Researcher: What is the target, and where does the binder sit?

Modeller: The target is a bacterial protein annotated as ribonucleoside-diphosphate reductase, and the sequence may cover only one domain. The binder is a nanobody, modelled against a site made mostly of helices and adjoining loops, with one strand residue. All structures and binding effects here come from computation, not measurement.

Researcher: The target sequence is: MDIYRENILDHYKHPRNFGHLEKPDVVMEEGNVTCGDKIIMEINVKNNKIENVAFNGEGCAISQASASMLTEMVKGMNINKIMKLSVIDITTILGTSLTPSRIKCATLPLEVLQKAGIKYIK

The starting nanobody is: QVQLVESGGGLVQAGGSLRLSCAASGFEDDDATMGWYRQAPGKQRELVAAILSNGSAYYGDSVKGRFTISRGNAKNTVYLQMNSLSVEDTAVYYCARDDLEAGGGLQPEGMDYWGQGTQVTVSS

Backbone model:
């Protein structure tokens, strides 16, 4: 009945963009001690847009599904637009409200991606 | 020169359906997010539905399962199918599009171009 839980489970079990890029322009890693997650993002940028993105690491279903959904969302997106994504956009992408403890797990991939974007711009 | 034109609004009874259309013209690229946003009297403009250039669709919590956003064959047209309408859906509905350089996200603050809006009124 919960169509949003099924979508999260699908992205957890069949993550999109999971792995490594051949020659990433930026690699960025962060962890979350609260839930024990670790997310690594790799991006290639061309003409100020995300040309390719991959993620890897380990964590709970929420953080992994968030990374899978987020990386699908940002393909082709201007790198400056990534800096304007918010927690509300992440909960919208997941399609469900989250407990406060799960919000941190859900937003970890966004934090990593934004830090990768900052590293590329600097 | 750029323009977003909404159509399909009107008066409908609770439980009914409406389909909104938005035609975009004057834009030189096709990799933008487009969406529908609404503003009820006394409230902030809020996300109803957004669709990315890759076809992925996202919805506000209050409309999930009732509304469907889609793109036409030409990527410059989006539709909003609104089913099971209630009085709380009464609002001005706006079509919006982001900009490659300036916009970002799904929320109204991430949209750069706006239509003039179409009124949807749901009577009980």
């Amino acid at each position: 009945m919960d169509i949003y839980r099924e979508n999260i489970l699908d992205h957890y079990k069949h993550p999109r963009n999971f792995g490594h890029l051949e020659k990433p322009d930026v690699v960025m890693e962060e962890g979350n001690v609260t839930c024990g997650d670790k997310i690594i993002m790799e991006i290639n940028v061309k003409n100020n847009k995300i040309e390719n993105v991959a993620f890897n690491g380990e964590g709970c279903a929420i953080s992994q599904a968030s990374a899978s959904m987020l990386t699908e969302m940002v393909k082709g997106m201007n790198i400056n637009k990534i800096m304007k994504l918010s927690v509300i956009d992440i909960t919208t992408i997941l399609g469900t409200s989250l407990t406060p403890s799960r919000i941190k797990c859900a937003t970890l991939p966004l934090e990593v991606l934004q830090k990768a974007g900052i590293k590329y711009i600097k | 020169q750029v323009q977003l034109v909404e159509s399909g609004g009107g008066l409908v009874q609770a439980g009914g359906s409406l389909r909104l259309s938005c035609a975009a013209s004057g834009f030189e690229d096709d990799d933008a997010t487009m969406g529908w946003y609404r503003q009820a009297p006394g409230k902030q403009r809020e996300l109803v539905a957004a669709i990315l250039s890759n076809g992925s669709a996202y919805y506000g919590d209050s409309v999930k399962g009732r509304f469907t956003i889609s793109r036409g064959n030409a990527k410059n047209t989006v539709y909003l199918q609104m089913n099971s309408l209630s009085v709380e859906d009464t609002a001005v509905y706006y079509c919006a599009r982001d900009d490659l350089e300036a916009g970002g996200g799904l929320q109204p603050e991430g949209m750069d171009y706006w239509g003039q809006g179409t009124q949807v009124t749901v009577s009980s």

Numbering runs sequentially along each chain, without an antibody scheme. Each variant is compared with the parent, the best design so far. What does glycine 104 to threonine, in the binder's CDR3, do?

Modeller: Predicted binding is greatly reduced. Gly104 only grazes target Lys81 and Lys84, yet with threonine the nanobody cannot be placed reliably. The loop may need glycine's small size or backbone freedom here.

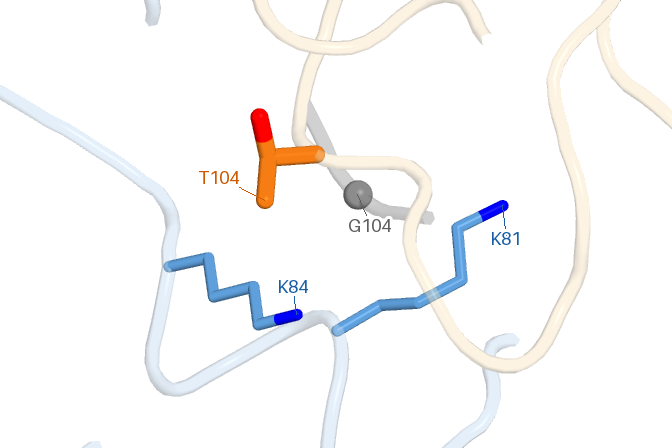
Glycine 104 to threonine near target Lys81 and Lys84, with the old residue gray, the new one orange and target residues blue. In every panel, a dashed line is a polar contact in that particular model; the text goes by what most predictions agree on, which may be fewer bonds.

Researcher: And glycine 104 to asparagine?

Modeller: That is also computed to be strongly unfavorable. The light contact with the two target lysines gives way to an uncertain pose. Asparagine lacks threonine's branch next to the backbone, so the shared problem is probably the loss of glycine itself.

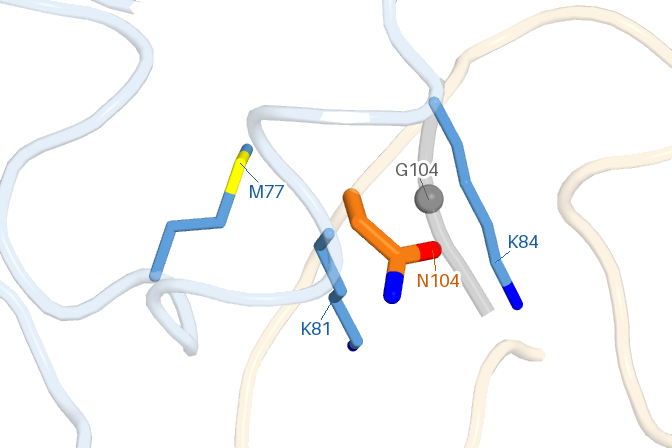
Glycine 104 to asparagine, with target Met77, Lys81 and Lys84.

Researcher: What about aspartate 98 to lysine, also in CDR3?

Modeller: Predicted affinity decreases sharply. Asp98 forms a salt bridge with target Lys81, whereas the variant has no dependable pose. Reversing the charge presumably turns that attraction into repulsion.

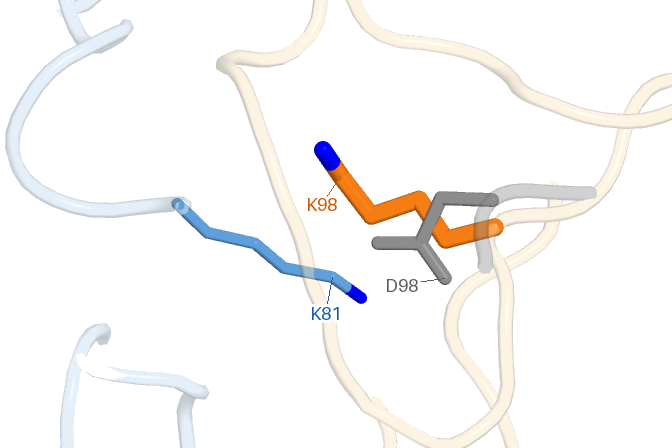
Aspartate 98 to lysine, with target Lys81.

Researcher: How does leucine 106 to asparagine, in the same loop, fare?

Modeller: It is far less likely to bind, by the model. Leu106 rests against target Met73 and Thr92, and makes a backbone hydrogen bond to target Asp89. No convincing complex emerges with asparagine, which is probably too short and polar to replace that hydrophobic packing.

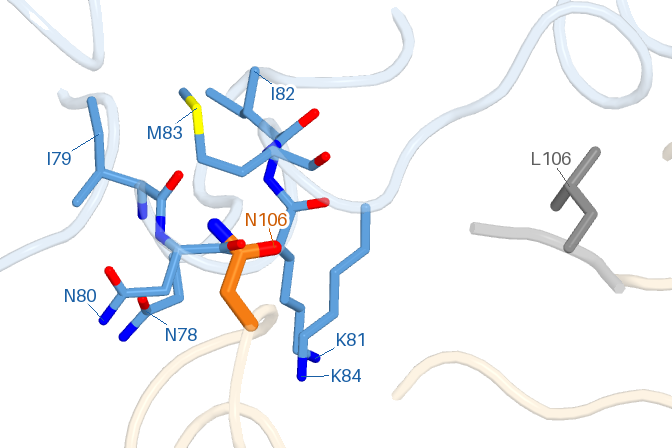
Leucine 106 to asparagine, with the target stretch from Asn78 to Lys84.

Researcher: And leucine 106 to arginine?

Modeller: Predicted binding is again much reduced, and the pose is too uncertain to assign contacts. Arginine has ample length, but its charged tip likely suits the surface at target Met73 poorly.

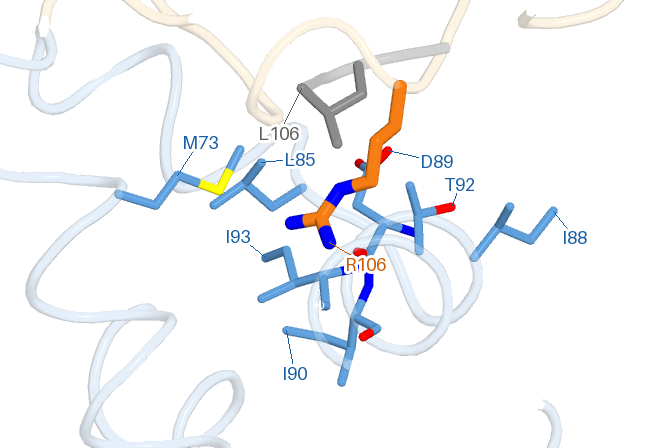
Leucine 106 to arginine, with target residues including Met73, Asp89, Thr92 and Ile93.

Researcher: In CDR1, what happens with aspartate 31 to glutamine?

Modeller: There is a large decrease in predicted affinity. Asp31 makes a salt bridge to Lys49 on the target's strand, and with glutamine the nanobody's placement becomes doubtful. A neutral amide can hydrogen bond, but apparently cannot stand in for the carboxylate.

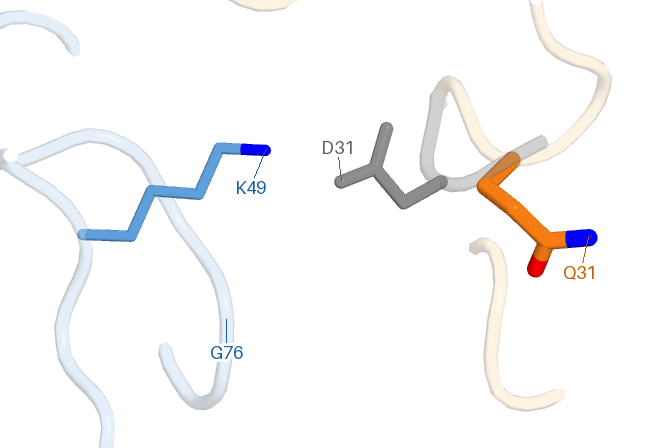
Aspartate 31 to glutamine, with target Lys49 and Gly76.

Researcher: What about asparagine 54 to lysine, in CDR2?

Modeller: The mutation is computed to be highly unfavorable. Asn54 just brushes target Glu72, so lysine might seem to offer a salt bridge, but no trustworthy pose results. That faint contact does not explain so large a loss.

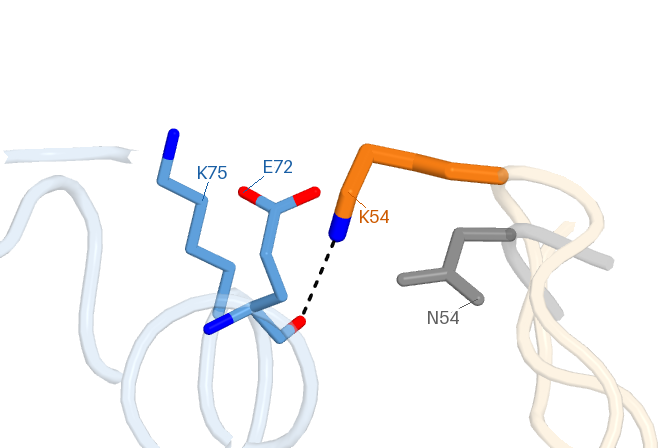
Asparagine 54 to lysine, with target Glu72 and Lys75.

Researcher: Back in CDR1, how does aspartate 31 to alanine compare?

Modeller: Predicted binding is severely reduced. Alanine cannot pair with target Lys49, and the complex is poorly defined. Since both a small and a larger neutral residue fare badly, the negative charge seems to be what matters.

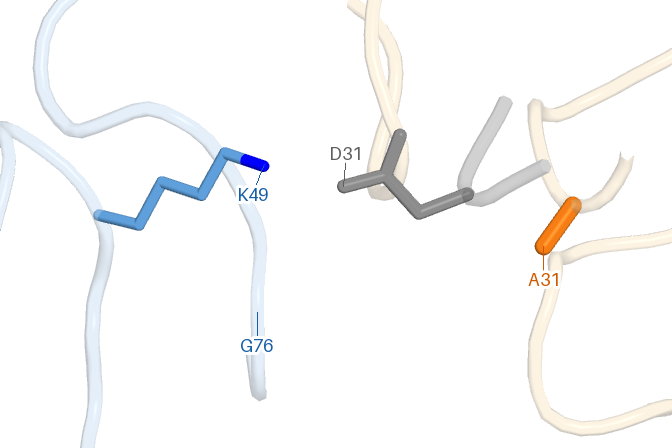
Aspartate 31 to alanine, with target Lys49 and Gly76.

Researcher: And glutamine 107 to glycine, in CDR3?

Modeller: By the model, this variant is much less likely to bind. Gln107 lies against target Ile88 and hydrogen bonds to target Asp89. Glycine has no side chain for either role and may also loosen the loop, which could explain why no reliable pose is found.

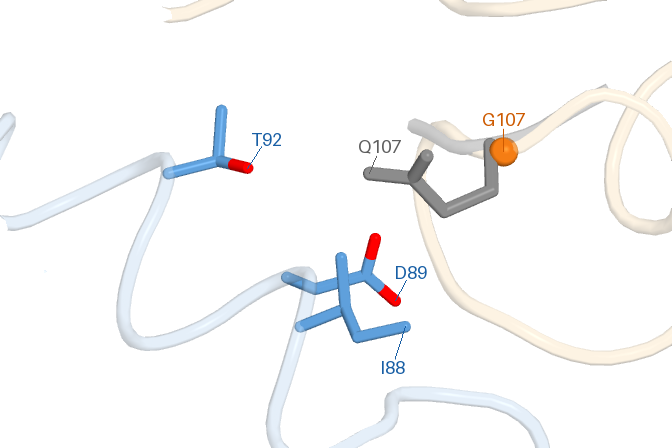
Glutamine 107 to glycine, with target Ile88, Asp89 and Thr92.

Researcher: What does serine 56 to leucine do in CDR2?

Modeller: Predicted binding is greatly improved, and this variant becomes the parent. Ser56 has no consistent contact with the target, while Leu56 packs against target Glu72. Glutamate has nonpolar carbons beneath its charged tip, and leucine may reach far enough to cover them.

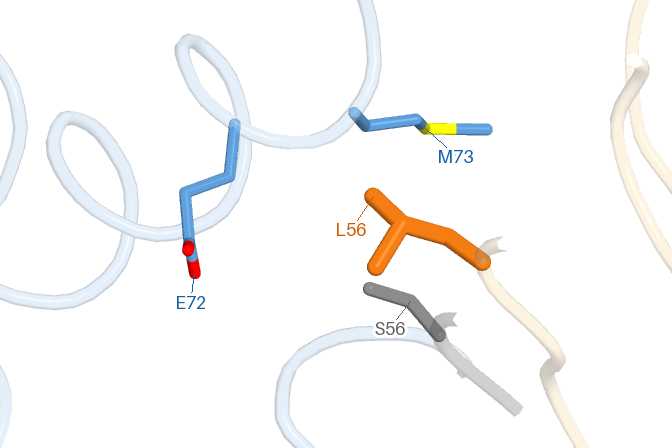
Serine 56 to leucine, with target Glu72 and Met73.

Researcher: On that parent, what about glycine 103 to arginine, in CDR3?

Modeller: Predicted affinity decreases steeply. Arginine, like glycine, only skims target Lys81 and Lys84. Elsewhere, the parent's hydrogen bond from binder Asn54 to the backbone of target Met73 is lost. Added bulk and positive charge beside two lysines may shift the whole nanobody.

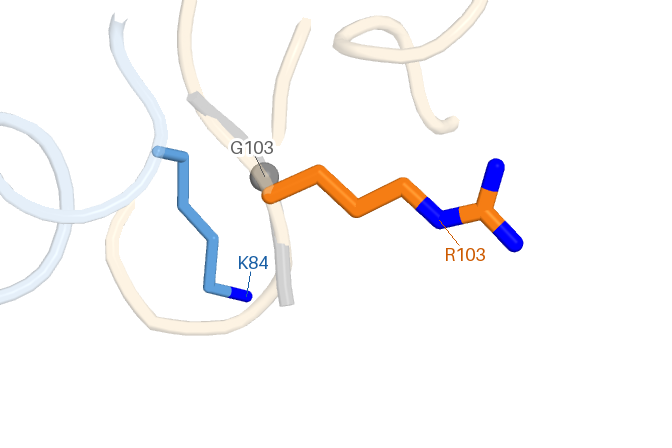
Glycine 103 to arginine, with target Lys84.

Researcher: And glycine 105 to arginine, in the same loop?

Modeller: It is computed to be very unfavorable. Gly105 lightly touches target Lys84, Leu85 and Asp89. Arginine could in principle pair with that aspartate, but the variant has no credible pose, perhaps because there is little room for a side chain.

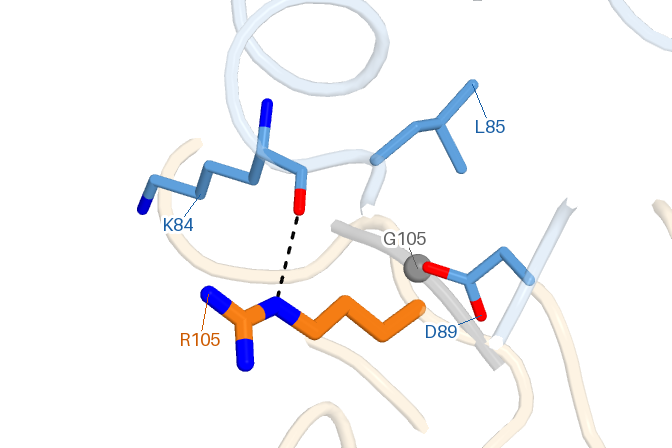
Glycine 105 to arginine, with target Lys84, Leu85 and Asp89.

Researcher: How does alanine 102 to threonine, also in CDR3, fare?

Modeller: Predicted affinity increases, so Thr102 joins Leu56 in the parent. Both alanine and threonine make a backbone hydrogen bond to target Lys84, so the contacts do not explain the gain. Threonine's branched side chain might help steady the loop.

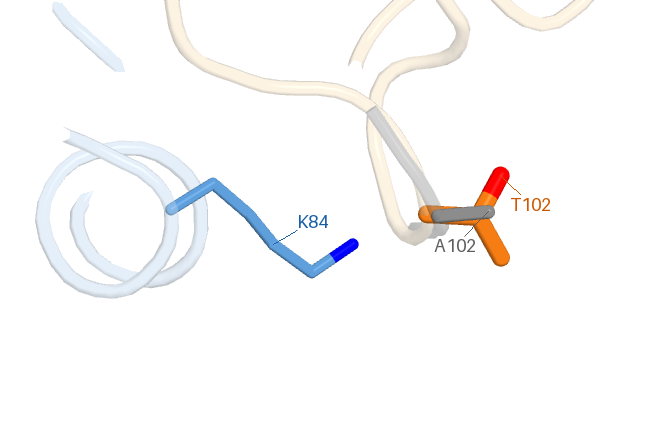
Alanine 102 to threonine, with target Lys84.

Researcher: What about leucine 100 to serine, nearby in CDR3?

Modeller: The variant is more likely to bind, by the model, and Ser100 is carried forward too. Either residue makes only glancing contact with target Asn78 and Lys81. No new interaction accounts for the result, though a small hydroxyl side chain may suit these polar neighbours better.

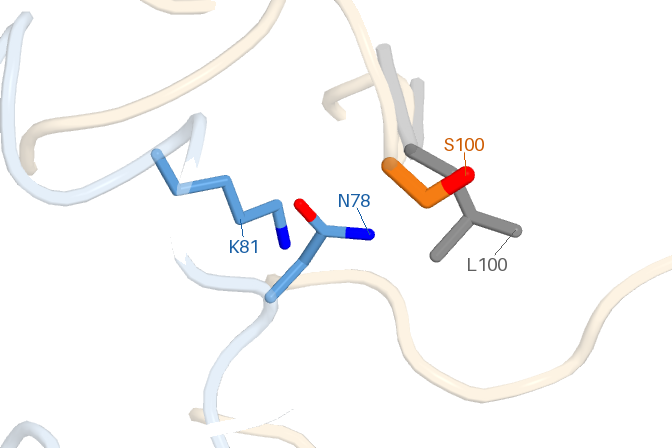
Leucine 100 to serine, with target Asn78 and Lys81.

Researcher: Returning to CDR2, what does leucine 56 to aspartate do?

Modeller: Predicted binding is heavily reduced. The packing against target Glu72 disappears, and aspartate finds no lasting partner. Binder Asn54 also loses its hydrogen bond to the target Met73 backbone, binder Tyr58 its packing with that methionine, and binder Leu106 its packing with target Asp89. Repulsion from Glu72 plausibly disturbs the wider interface.

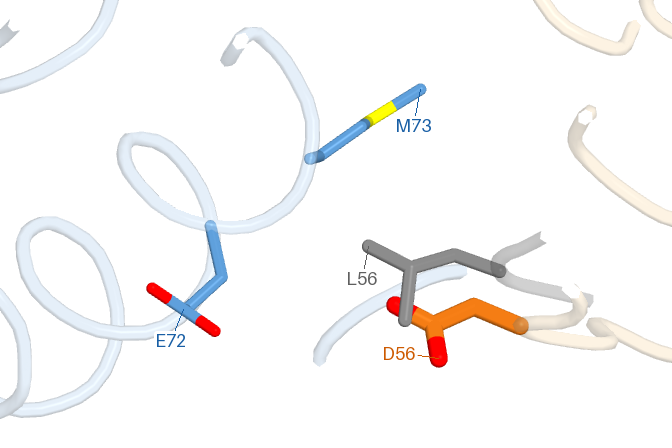
Leucine 56 to aspartate, with target Glu72 and Met73.

Researcher: And alanine 32 to glutamine, in CDR1?

Modeller: Predicted binding is essentially unchanged, so the parent keeps alanine. Ala32 scarcely reaches target Lys81, whereas Gln32 hydrogen bonds to it. The cost of ordering a flexible side chain and stripping its water may cancel the benefit.

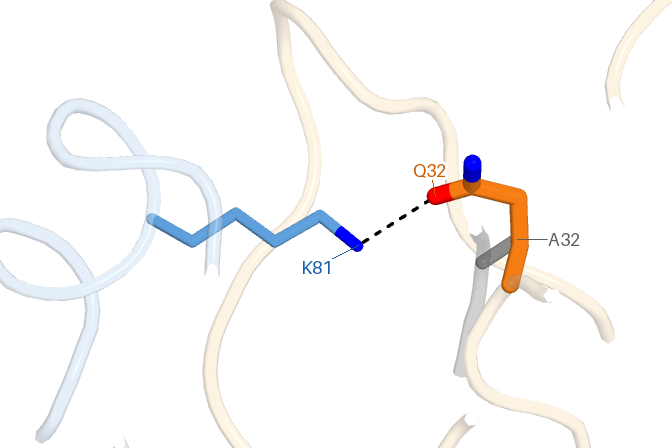
Alanine 32 to glutamine, with target Lys81.

Researcher: What happens with leucine 106 to lysine, in CDR3?

Modeller: Predicted affinity decreases greatly. In this parent, Leu106 nestles against target Met73, Asp89 and Thr92 and retains its backbone hydrogen bond to Asp89. Lysine yields no dependable pose despite that nearby acid. As with asparagine and arginine, a polar end seems a poor substitute for leucine's branched hydrocarbon.

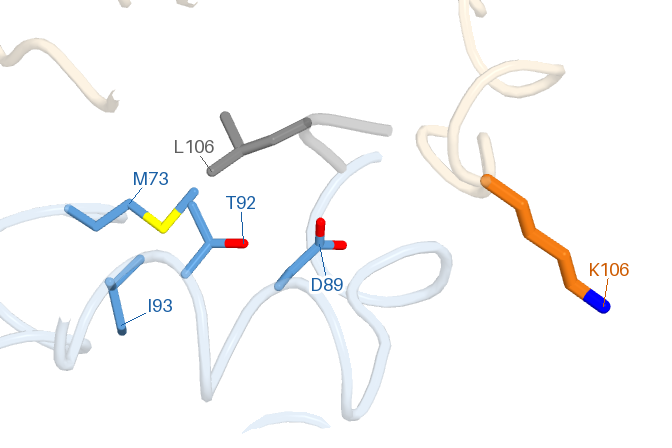
Leucine 106 to lysine, with target Met73, Asp89, Thr92 and Ile93.

Researcher: Which design ranks highest overall?

Modeller: The one combining serine 56 to leucine, alanine 102 to threonine and leucine 100 to serine. Its predicted binding is greatly improved over the start, and its interface is modelled with confidence.

Its sequence is: QVQLVESGGGLVQAGGSLRLSCAASGFEDDDATMGWYRQAPGKQRELVAAILSNGLAYYGDSVKGRFTISRGNAKNTVYLQMNSLSVEDTAVYYCARDDSETGGGLQPEGMDYWGQGTQVTVSS

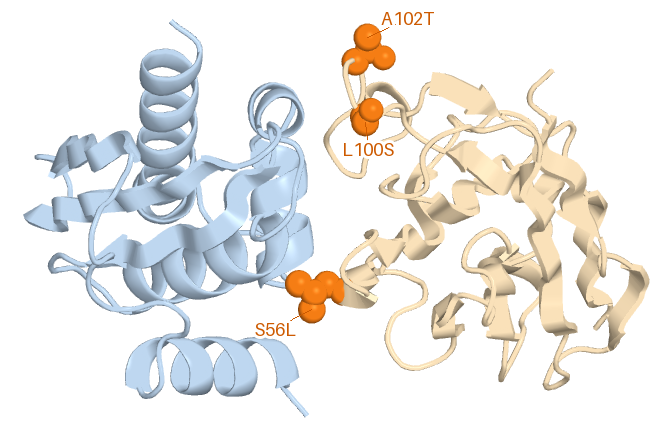
The whole final complex, with the target pale blue, the binder pale orange and side chains that differ from the start as orange spheres.

Researcher: So what does this target want from a binder?

Modeller: The predictions favor aspartates at binder positions 31 and 98, paired with target Lys49 and Lys81. They also favor a hydrophobic cluster, with binder Leu52, Tyr58 and Leu106 around target Met73, and binder Leu56 against target Glu72.

Hydrogen bonds complete the modelled interface: binder Asn54 and framework Lys64 reach the target backbone at Met73 and Gly95 respectively, and binder Gln107 reaches target Asp89 and Thr92. No variant alters Leu52, Tyr58 or Lys64, so their roles rest on contacts alone. In CDR3, the model prefers serine at 100, threonine at 102 and glycines from 103 to 105.

The predictions argue against removing either salt bridge, enlarging those glycines or stripping the side chain from 107. They also disfavor a polar or charged residue at 106, aspartate at 56 and lysine at 54, even though that lysine would have an opposite charge nearby.